# Fitting a minibinder to a bacterial glutathione transferase

An arginine projects from a helix of this glutathione transferase from Gammaproteobacteria, offering a binder both a charged tip for hydrogen bonds and a long stem to lean against. Our 65-residue minibinder meets it with its second helix, while its first helix runs past several glutamates and its two strands rest on a phenylalanine.

Target sequence: MSEPAITLWSDNEYFSPYVLSAYVALHEKALPFTLKTVDLASGAQHGAGWPGFRLTQRVPSLEIDGFMLSESSAIAEYLDERFAPPEWERLYPHDRENRARARQVQAWLRSDLLPIREARSTDVVFAGAKKAPLTAAGQASADKLFAIAGELLAHGKPNLFGEWCIADVDLALMLNRLVMHGDPVPERLAEYATFQWQRSSVQRYVALSAKRAG

Starting binder: MKKWKISAGDYARLKRLRDRYEKRFLRKLKELIESGRYEEIYEEFGNDFISYLMLKEELKLYEVE

Predicted complex (target, then binder):
């Protein structure tokens, strides 16, 4: 017996884009895991009894055989190292430069584009919420996203780097904040976001969120 | 019905993932039968079976480039 005991901690609404990323990572590794929730609205993540308290007090938090780890990209990297290709399916590109670029995309999406993330919170994506029109700052942020994603996808293929990788999910989520709200999005990027979003690993998380809302 | 185009490598990856979930579901089913837990078989299809079915249906959306 050497099967790890894995728990992924999520918000109880299943609206977190970073829990989505970690969920997809586990699904794409075909790793069995228990999904547990913490009530962010009540502030339960700040309670000393919650296993994620001592780290960042944030979701996602991975618990694997007593080891706790937060940050979705750190979790994905850890899973790729511990459950390595070719025995398990990869999350990051094999090519060193493509892998570096995938990491860059993930970090960029978390560190930039705040006007989009504020104007088009993930309840747009997971619950069909309608928001006010974008402000000038929101539109400038969207234009930056379109320019950079457009350059990354200029090759015309359905994924960023020739083979599917975890960064495709993260980018598709950011684009779908706009696409699913009905904001104008360049056709190629809307097609990319739609293509990536129908992936089974993504749709399994979407189904959890939909069940909570209904 | 129009199909999305994907690489042969990505298509093969999805087939391997479908097969992995199928094998795990069948293992769970065998355990339930061998332990006599027939009501559990009737009451749920299990998470792995759902993943298998969704991957099987997803693969129908693709045409290999």
């Amino acid at each position: 017996m050497s099967e790890p005991a894995i728990t992924l901690w999520s918000d109880n609404e299943y609206f977190s884009p970073y829990v989505l990323s970690a969920y997809v990572a586990l699904h794409e590794k075909a790793l069995p895991f228990t999904l547990k929730t913490v009530d962010l609205a009540s502030g339960a993540q700040h309670g000393a009894g919650w296993p994620g308290f001592r780290l960042t007090q944030r979701v996602p938090s991975l618990e694997i055989d007593g080891f706790m780890l937060s940050e979705s990209s750190a979790i994905a990297e850890y899973l790729d190292e511990r459950f390595a290709p070719p025995e398990w399916e990869r999350l990051y590109p094999h090519d060193r430069e493509n892998r570096a670029r995938a990491r860059q995309v993930q970090a960029w999406l978390r560190s930039d584009l705040l006007p989009i993330r504020e104007a088009r919170s993930t309840d747009v994506v997971f619950a069909g919420a309608k928001k006010a029109p974008l402000t000038a700052a929101g539109q400038a942020s969207a234009d930056k996203l379109f320019a950079i994603a457009g350059e990354l996808l200029a090759h015309g293929k359905p994924n960023l780097f020739g083979e599917w990788c975890i960064a495709d999910v993260d980018l598709a989520l950011m684009l779908n904040r706009l696409v699913m709200h009905g904001d104008p999005v360049p056709e190629r990027l809307a097609e990319y976001a739609t293509f990536q979003w129908q992936r089974s690993s993504v749709q399994r998380y979407v189904a959890l969120s939909a069940k909570r809302a209904g | 019905m129009k199909k999305w185009k994907i690489s042969a490598g990505d298509y093969a990856r999805l087939k391997r993932l479908r097969d992995r979930y199928e094998k795990r579901f069948l293992r769970k089913l065998k355990e339930l039968i061998e332990s006599g837990r027939y009501e559990e078989i009737y009451e749920e299809f299990g998470n792995d079976f759902i993943s298998y079915l969704m991957l099987k249906e997803e693969l129908k959306l693709y045409e290999v480039e």

Each trial makes one edit to the template, meaning the best design so far. All structures and outcomes here are computed, so however plausible they look, they are predictions and not measurements.

## The second helix along Ser200 and Arg204

The first trial puts serine in place of the binder's Leu55, which rests against the target's Ser200. If the binder takes on this edit, its engagement with the target is predicted to suffer. Ser55 only grazes Ser200, and the neighbouring Met54 loses its backbone hydrogen bond to that residue. Leucine's bulk probably helps seat the helix, and Leu55 stays.

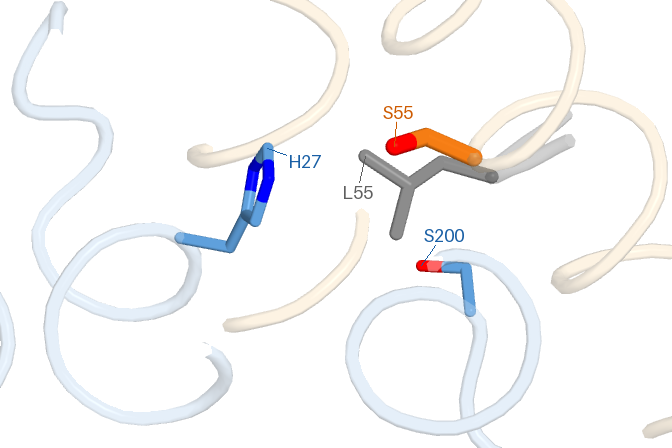
Serine in place of Leu55, with the old side chain gray, the new one orange, and the target's His27 and Ser200 blue. Each close-up shows one of several predicted models, with close polar atoms joined by dashes; the description keeps to bonds found in a majority of the models.

Next comes glutamine in place of Asn47, a binder residue that hydrogen-bonds to the target's Arg204 through both side chain and backbone. With this edit, computed binding comes out about equal to the template's. The longer amide hardly reaches Arg204, which suggests that the lost bonds contribute little, perhaps because water can replace them. The template keeps Asn47.

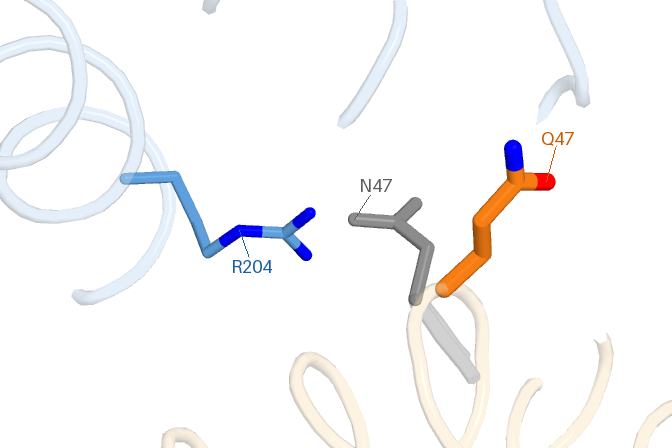
Glutamine in place of Asn47, beside the target's Arg204.

The binder's Met54 lies against the target's Gln203 and Arg204, and its backbone bonds to Ser200. With glutamine in place of Met54, the modelled binder plausibly holds the target about as well as before. Gln54 gives up Gln203 but keeps the backbone bond and the packing against Arg204, so a polar side chain of similar length seems adequate. The edit is not carried forward.

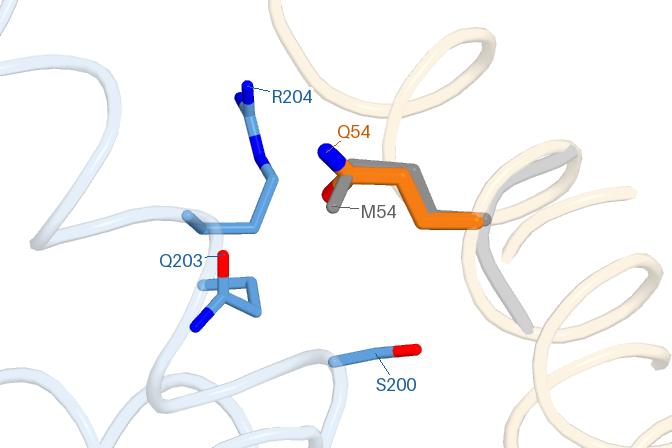
Glutamine in place of Met54, with the target's Ser200, Gln203 and Arg204.

## Around Arg199, His27 and the Trp164 loop

On the binder's first helix, a trial puts tryptophan in place of Leu14, which just brushes the target's Arg199. This mutant is expected to bind far less avidly than the template. The prediction yields no reliable arrangement of the complex, so there are no new contacts to explain the result. The large indole ring may simply have no room, and Leu14 remains.

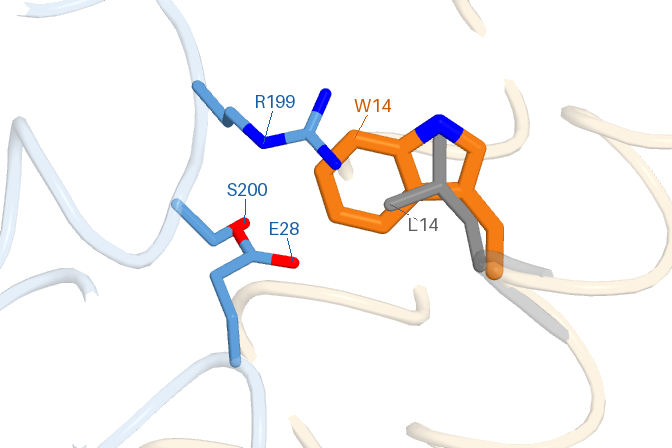
Tryptophan in place of Leu14, near the target's Glu28, Arg199 and Ser200.

Back on the second helix, asparagine goes in place of Ser51, which hydrogen-bonds to the target's His27 and Arg204. The edit boosts predicted affinity, and this variant becomes the template. Asn51 keeps a hydrogen bond to Arg204 and nestles against both target residues. Farther away, the binder's Trp4 gains packing and a hydrogen bond with the target's Gln198. A slightly larger polar group probably fills the space between His27 and Arg204 better than serine does.

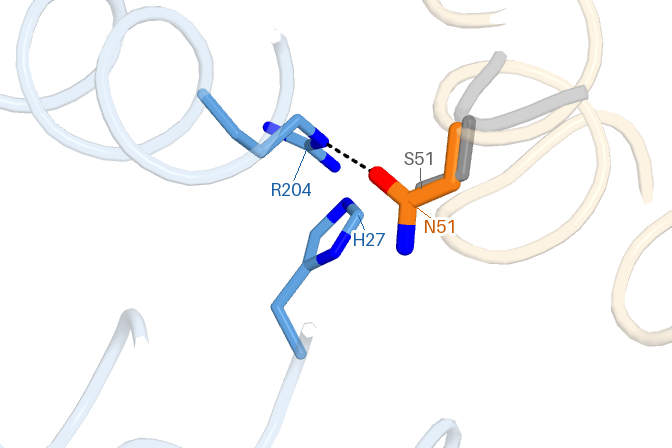
Asparagine in place of Ser51, with the target's His27 and Arg204.

The following trial puts asparagine in place of Asp10, a first-helix residue that hydrogen-bonds to the target's Asn159 and the backbone of Trp164. The calculations indicate that the edit strongly disfavors complex formation. No dependable bound structure emerges, so any reason is tentative. The two side chains are nearly the same shape, but asparagine lacks the charge and swaps an acceptor oxygen for a donor group, which may suit this loop poorly. Asp10 is retained.

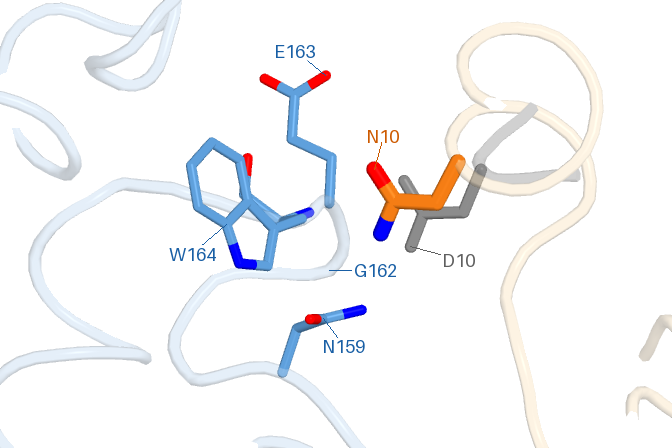
Asparagine in place of Asp10, laid onto the earlier design's pose, with the target's Asn159, Gly162, Glu163 and Trp164.

## The first helix across Ala30

The binder's Tyr21 lays its ring on the target's His27 and Ala30 and hydrogen-bonds to the His27 backbone. If the binder takes leucine in place of Tyr21, its predicted hold on the target weakens. Leu21 makes only glancing contact with Ala30, and the binder's Asn51 no longer leans on His27. Leucine is hydrophobic too, but it lacks the reach and the hydroxyl that seem useful here. Tyr21 stays.

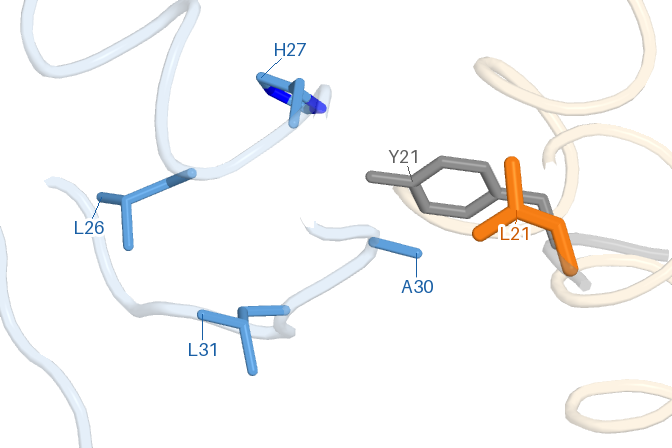
Leucine in place of Tyr21, among the target's Leu26, His27, Ala30 and Leu31.

One turn along, glutamate goes in place of Arg24, which hydrogen-bonds to the backbone of the target's Ala30 and rests on Pro32. With this edit, modelled binding comes out weaker than the template's. Those contacts disappear, and Glu24 sits near the target's Glu3, another negative charge. Repulsion and the loss of a hydrogen-bond donor could both contribute. The template keeps Arg24.

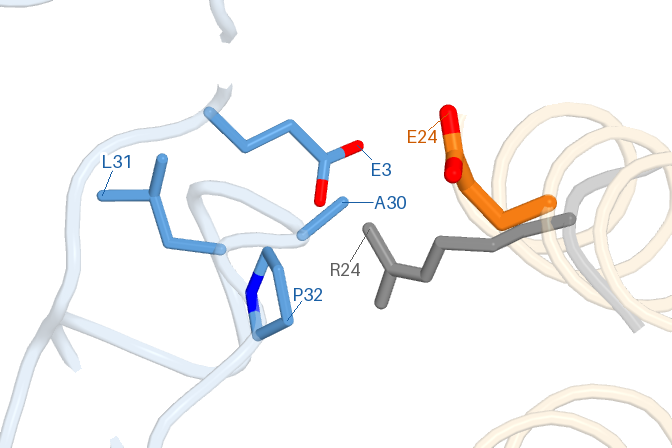
Glutamate in place of Arg24, with the target's Glu3, Ala30, Leu31 and Pro32.

The binder's Arg20 stretches over the target's Ala30 and Trp88 and hydrogen-bonds to the backbone of Glu87. With glutamate in place of Arg20, the binder is predicted to bind much worse. Glu20 is left with a faint touch on Ala30, and the binder's Trp4 and Met54 lose hydrogen bonds elsewhere. Glutamate is shorter, cannot donate to a backbone carbonyl, and brings negative charge toward an acidic loop, all likely parts of the penalty. Arg20 remains.

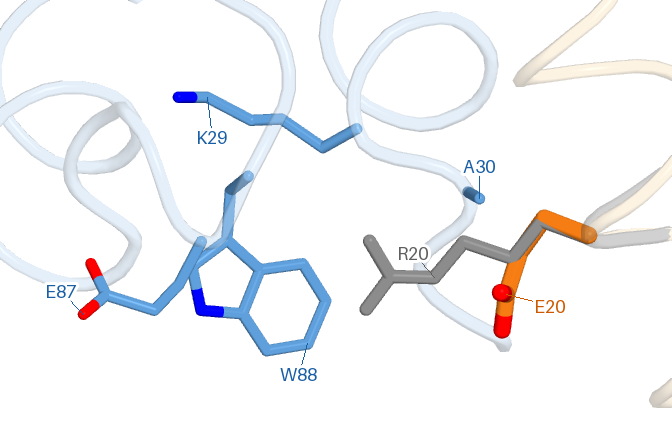
Glutamate in place of Arg20, with the target's Lys29, Ala30, Glu87 and Trp88.

## Beside Ser200

Position 55 returns with alanine in place of Leu55, which in the current template both presses on the target's Ser200 and bonds to it through its own backbone. This mutant is expected to bind far less avidly than the template. Ala55 scarcely meets Ser200, and the binder's Tyr21 and Asn51 both lose their packing on the target's His27. Since polar serine and nonpolar alanine each fall short, the missing bulk is the likeliest common cause. Leu55 stays again.

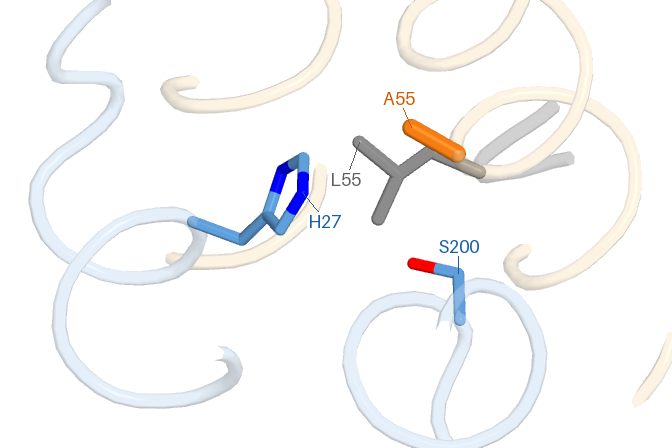
Alanine in place of Leu55, near the target's His27 and Ser200.

Farther along the second helix, aspartate goes in place of Glu58, which lies against the target's Arg199 and Ser200 and hydrogen-bonds to the side chain and backbone of Ser200. The edit severely compromises computed affinity. Asp58 keeps the Ser200 bonds but loses Arg199, and packing around the target's His27 loosens. Making the same bonds with a side chain one carbon shorter may pull the binder out of position. Glu58 is kept.

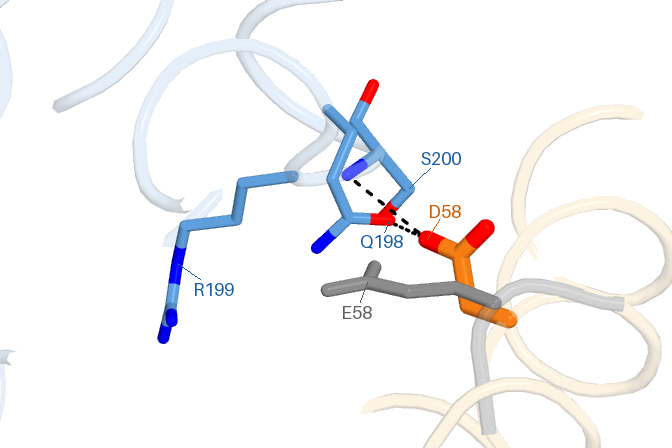
Aspartate in place of Glu58, with the target's Gln198, Arg199 and Ser200.

## The charges at Glu89 and Arg204

On the first helix, a trial puts methionine in place of Arg16, which forms a salt bridge with the target's Glu89. The calculations indicate that this edit disfavors the complex. Met16 only skims Glu89, and although the binder's Arg13 picks up a salt bridge to it, that apparently does not make up the loss. Length without positive charge seems insufficient, and Arg16 remains.

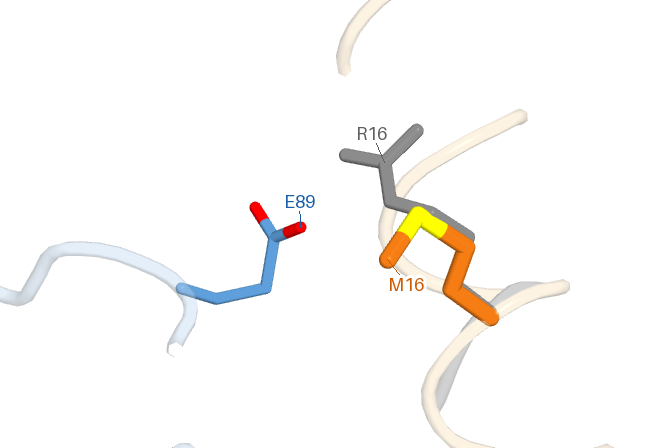
Methionine in place of Arg16, beside the target's Glu89.

The binder's Asn51 sits against the target's His27 and Arg204, hydrogen-bonding to the arginine. If the binder takes lysine in place of Asn51, its engagement is predicted to be greatly impaired. The variant has no trustworthy placement on the target, leaving no contacts to inspect. Taken with serine and asparagine, the result suggests that this spot suits a compact, neutral polar group, while a long positive one may crowd and repel Arg204. Asn51 stays.

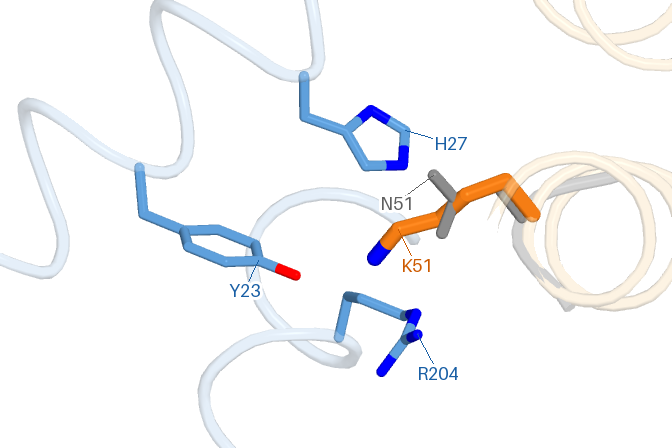
Lysine in place of Asn51, laid onto the earlier design's pose, with the target's Tyr23, His27 and Arg204.

## The second helix behind the contact surface

Tyrosine now goes in place of the binder's Phe49, which has no lasting contact with the target. With this edit, predicted binding comes out stronger, and the variant becomes the template. Tyr49 makes no consistent contact either, so the interface does not explain the gain. The added hydroxyl might suit a partly exposed position on the binder, though that is a guess.

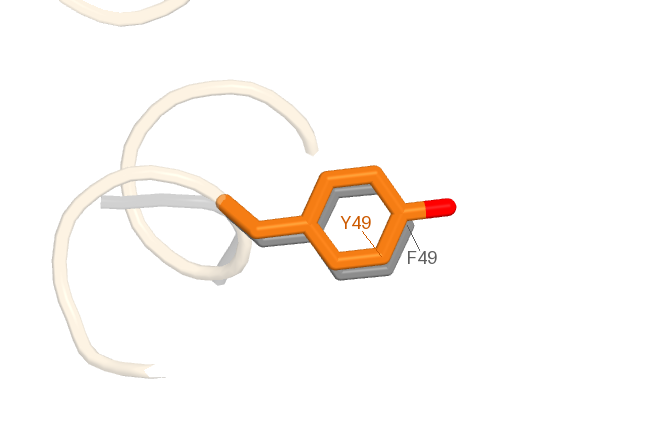
Tyrosine in place of Phe49, with no target residue close enough to draw.

A turn earlier, the binder's Phe45 likewise has no steady partner on the target. With threonine in place of Phe45, the modelled binder plausibly binds better, and the edit is carried forward. Thr45 also forms no persistent contact, so again the contacts offer no explanation. Exchanging a large aromatic ring for a small polar group may change how the helix settles within the binder.

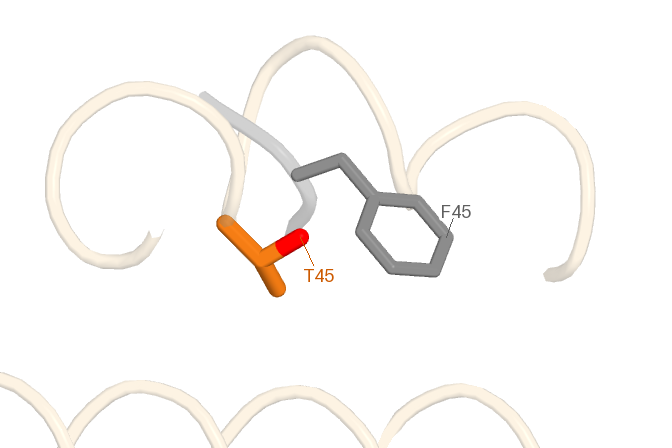
Threonine in place of Phe45, with no target residue close enough to draw.

## The interface as a whole

The best design overall combines asparagine in place of Ser51, tyrosine in place of Phe49 and threonine in place of Phe45. It is predicted to bind far better than the starting design, with a well-defined modelled interface.

Final binder: MKKWKISAGDYARLKRLRDRYEKRFLRKLKELIESGRYEEIYEETGNDYINYLMLKEELKLYEVE

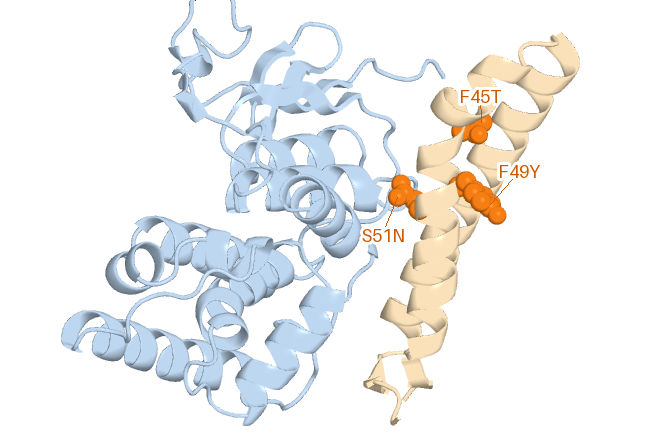
The whole final complex, with the target pale blue, the binder pale orange, and the side chains that differ from the start as orange spheres.

On the binder's first helix, the predictions favor aspartate at position 10 for the target's Asn159 and Trp164, and tyrosine at 21 for His27 and Ala30. They also favor arginines at 16, 20 and 24, which respectively pair with the target's Glu89 and reach the backbones of Glu87 and Ala30. The binder's Trp4, Arg13, Leu17 and Tyr62 also line the interface, but no trial tests them.

On the second helix, the predictions favor asparagine at 51 between the target's His27 and Arg204, leucine's bulk at 55, and glutamate's full reach at 58 toward Arg199 and Ser200. Positions 47 and 54 each tolerate glutamine, while Tyr49 and Thr45 help for reasons the contacts do not reveal.

The predictions argue against tryptophan at 14, lysine at 51, glutamate at 20 or 24, and small side chains at 55. They also warn against removing the charge at 10 or 16 and shortening the side chain at 21 or 58. On this surface, even an edit that looks conservative can carry a large predicted cost.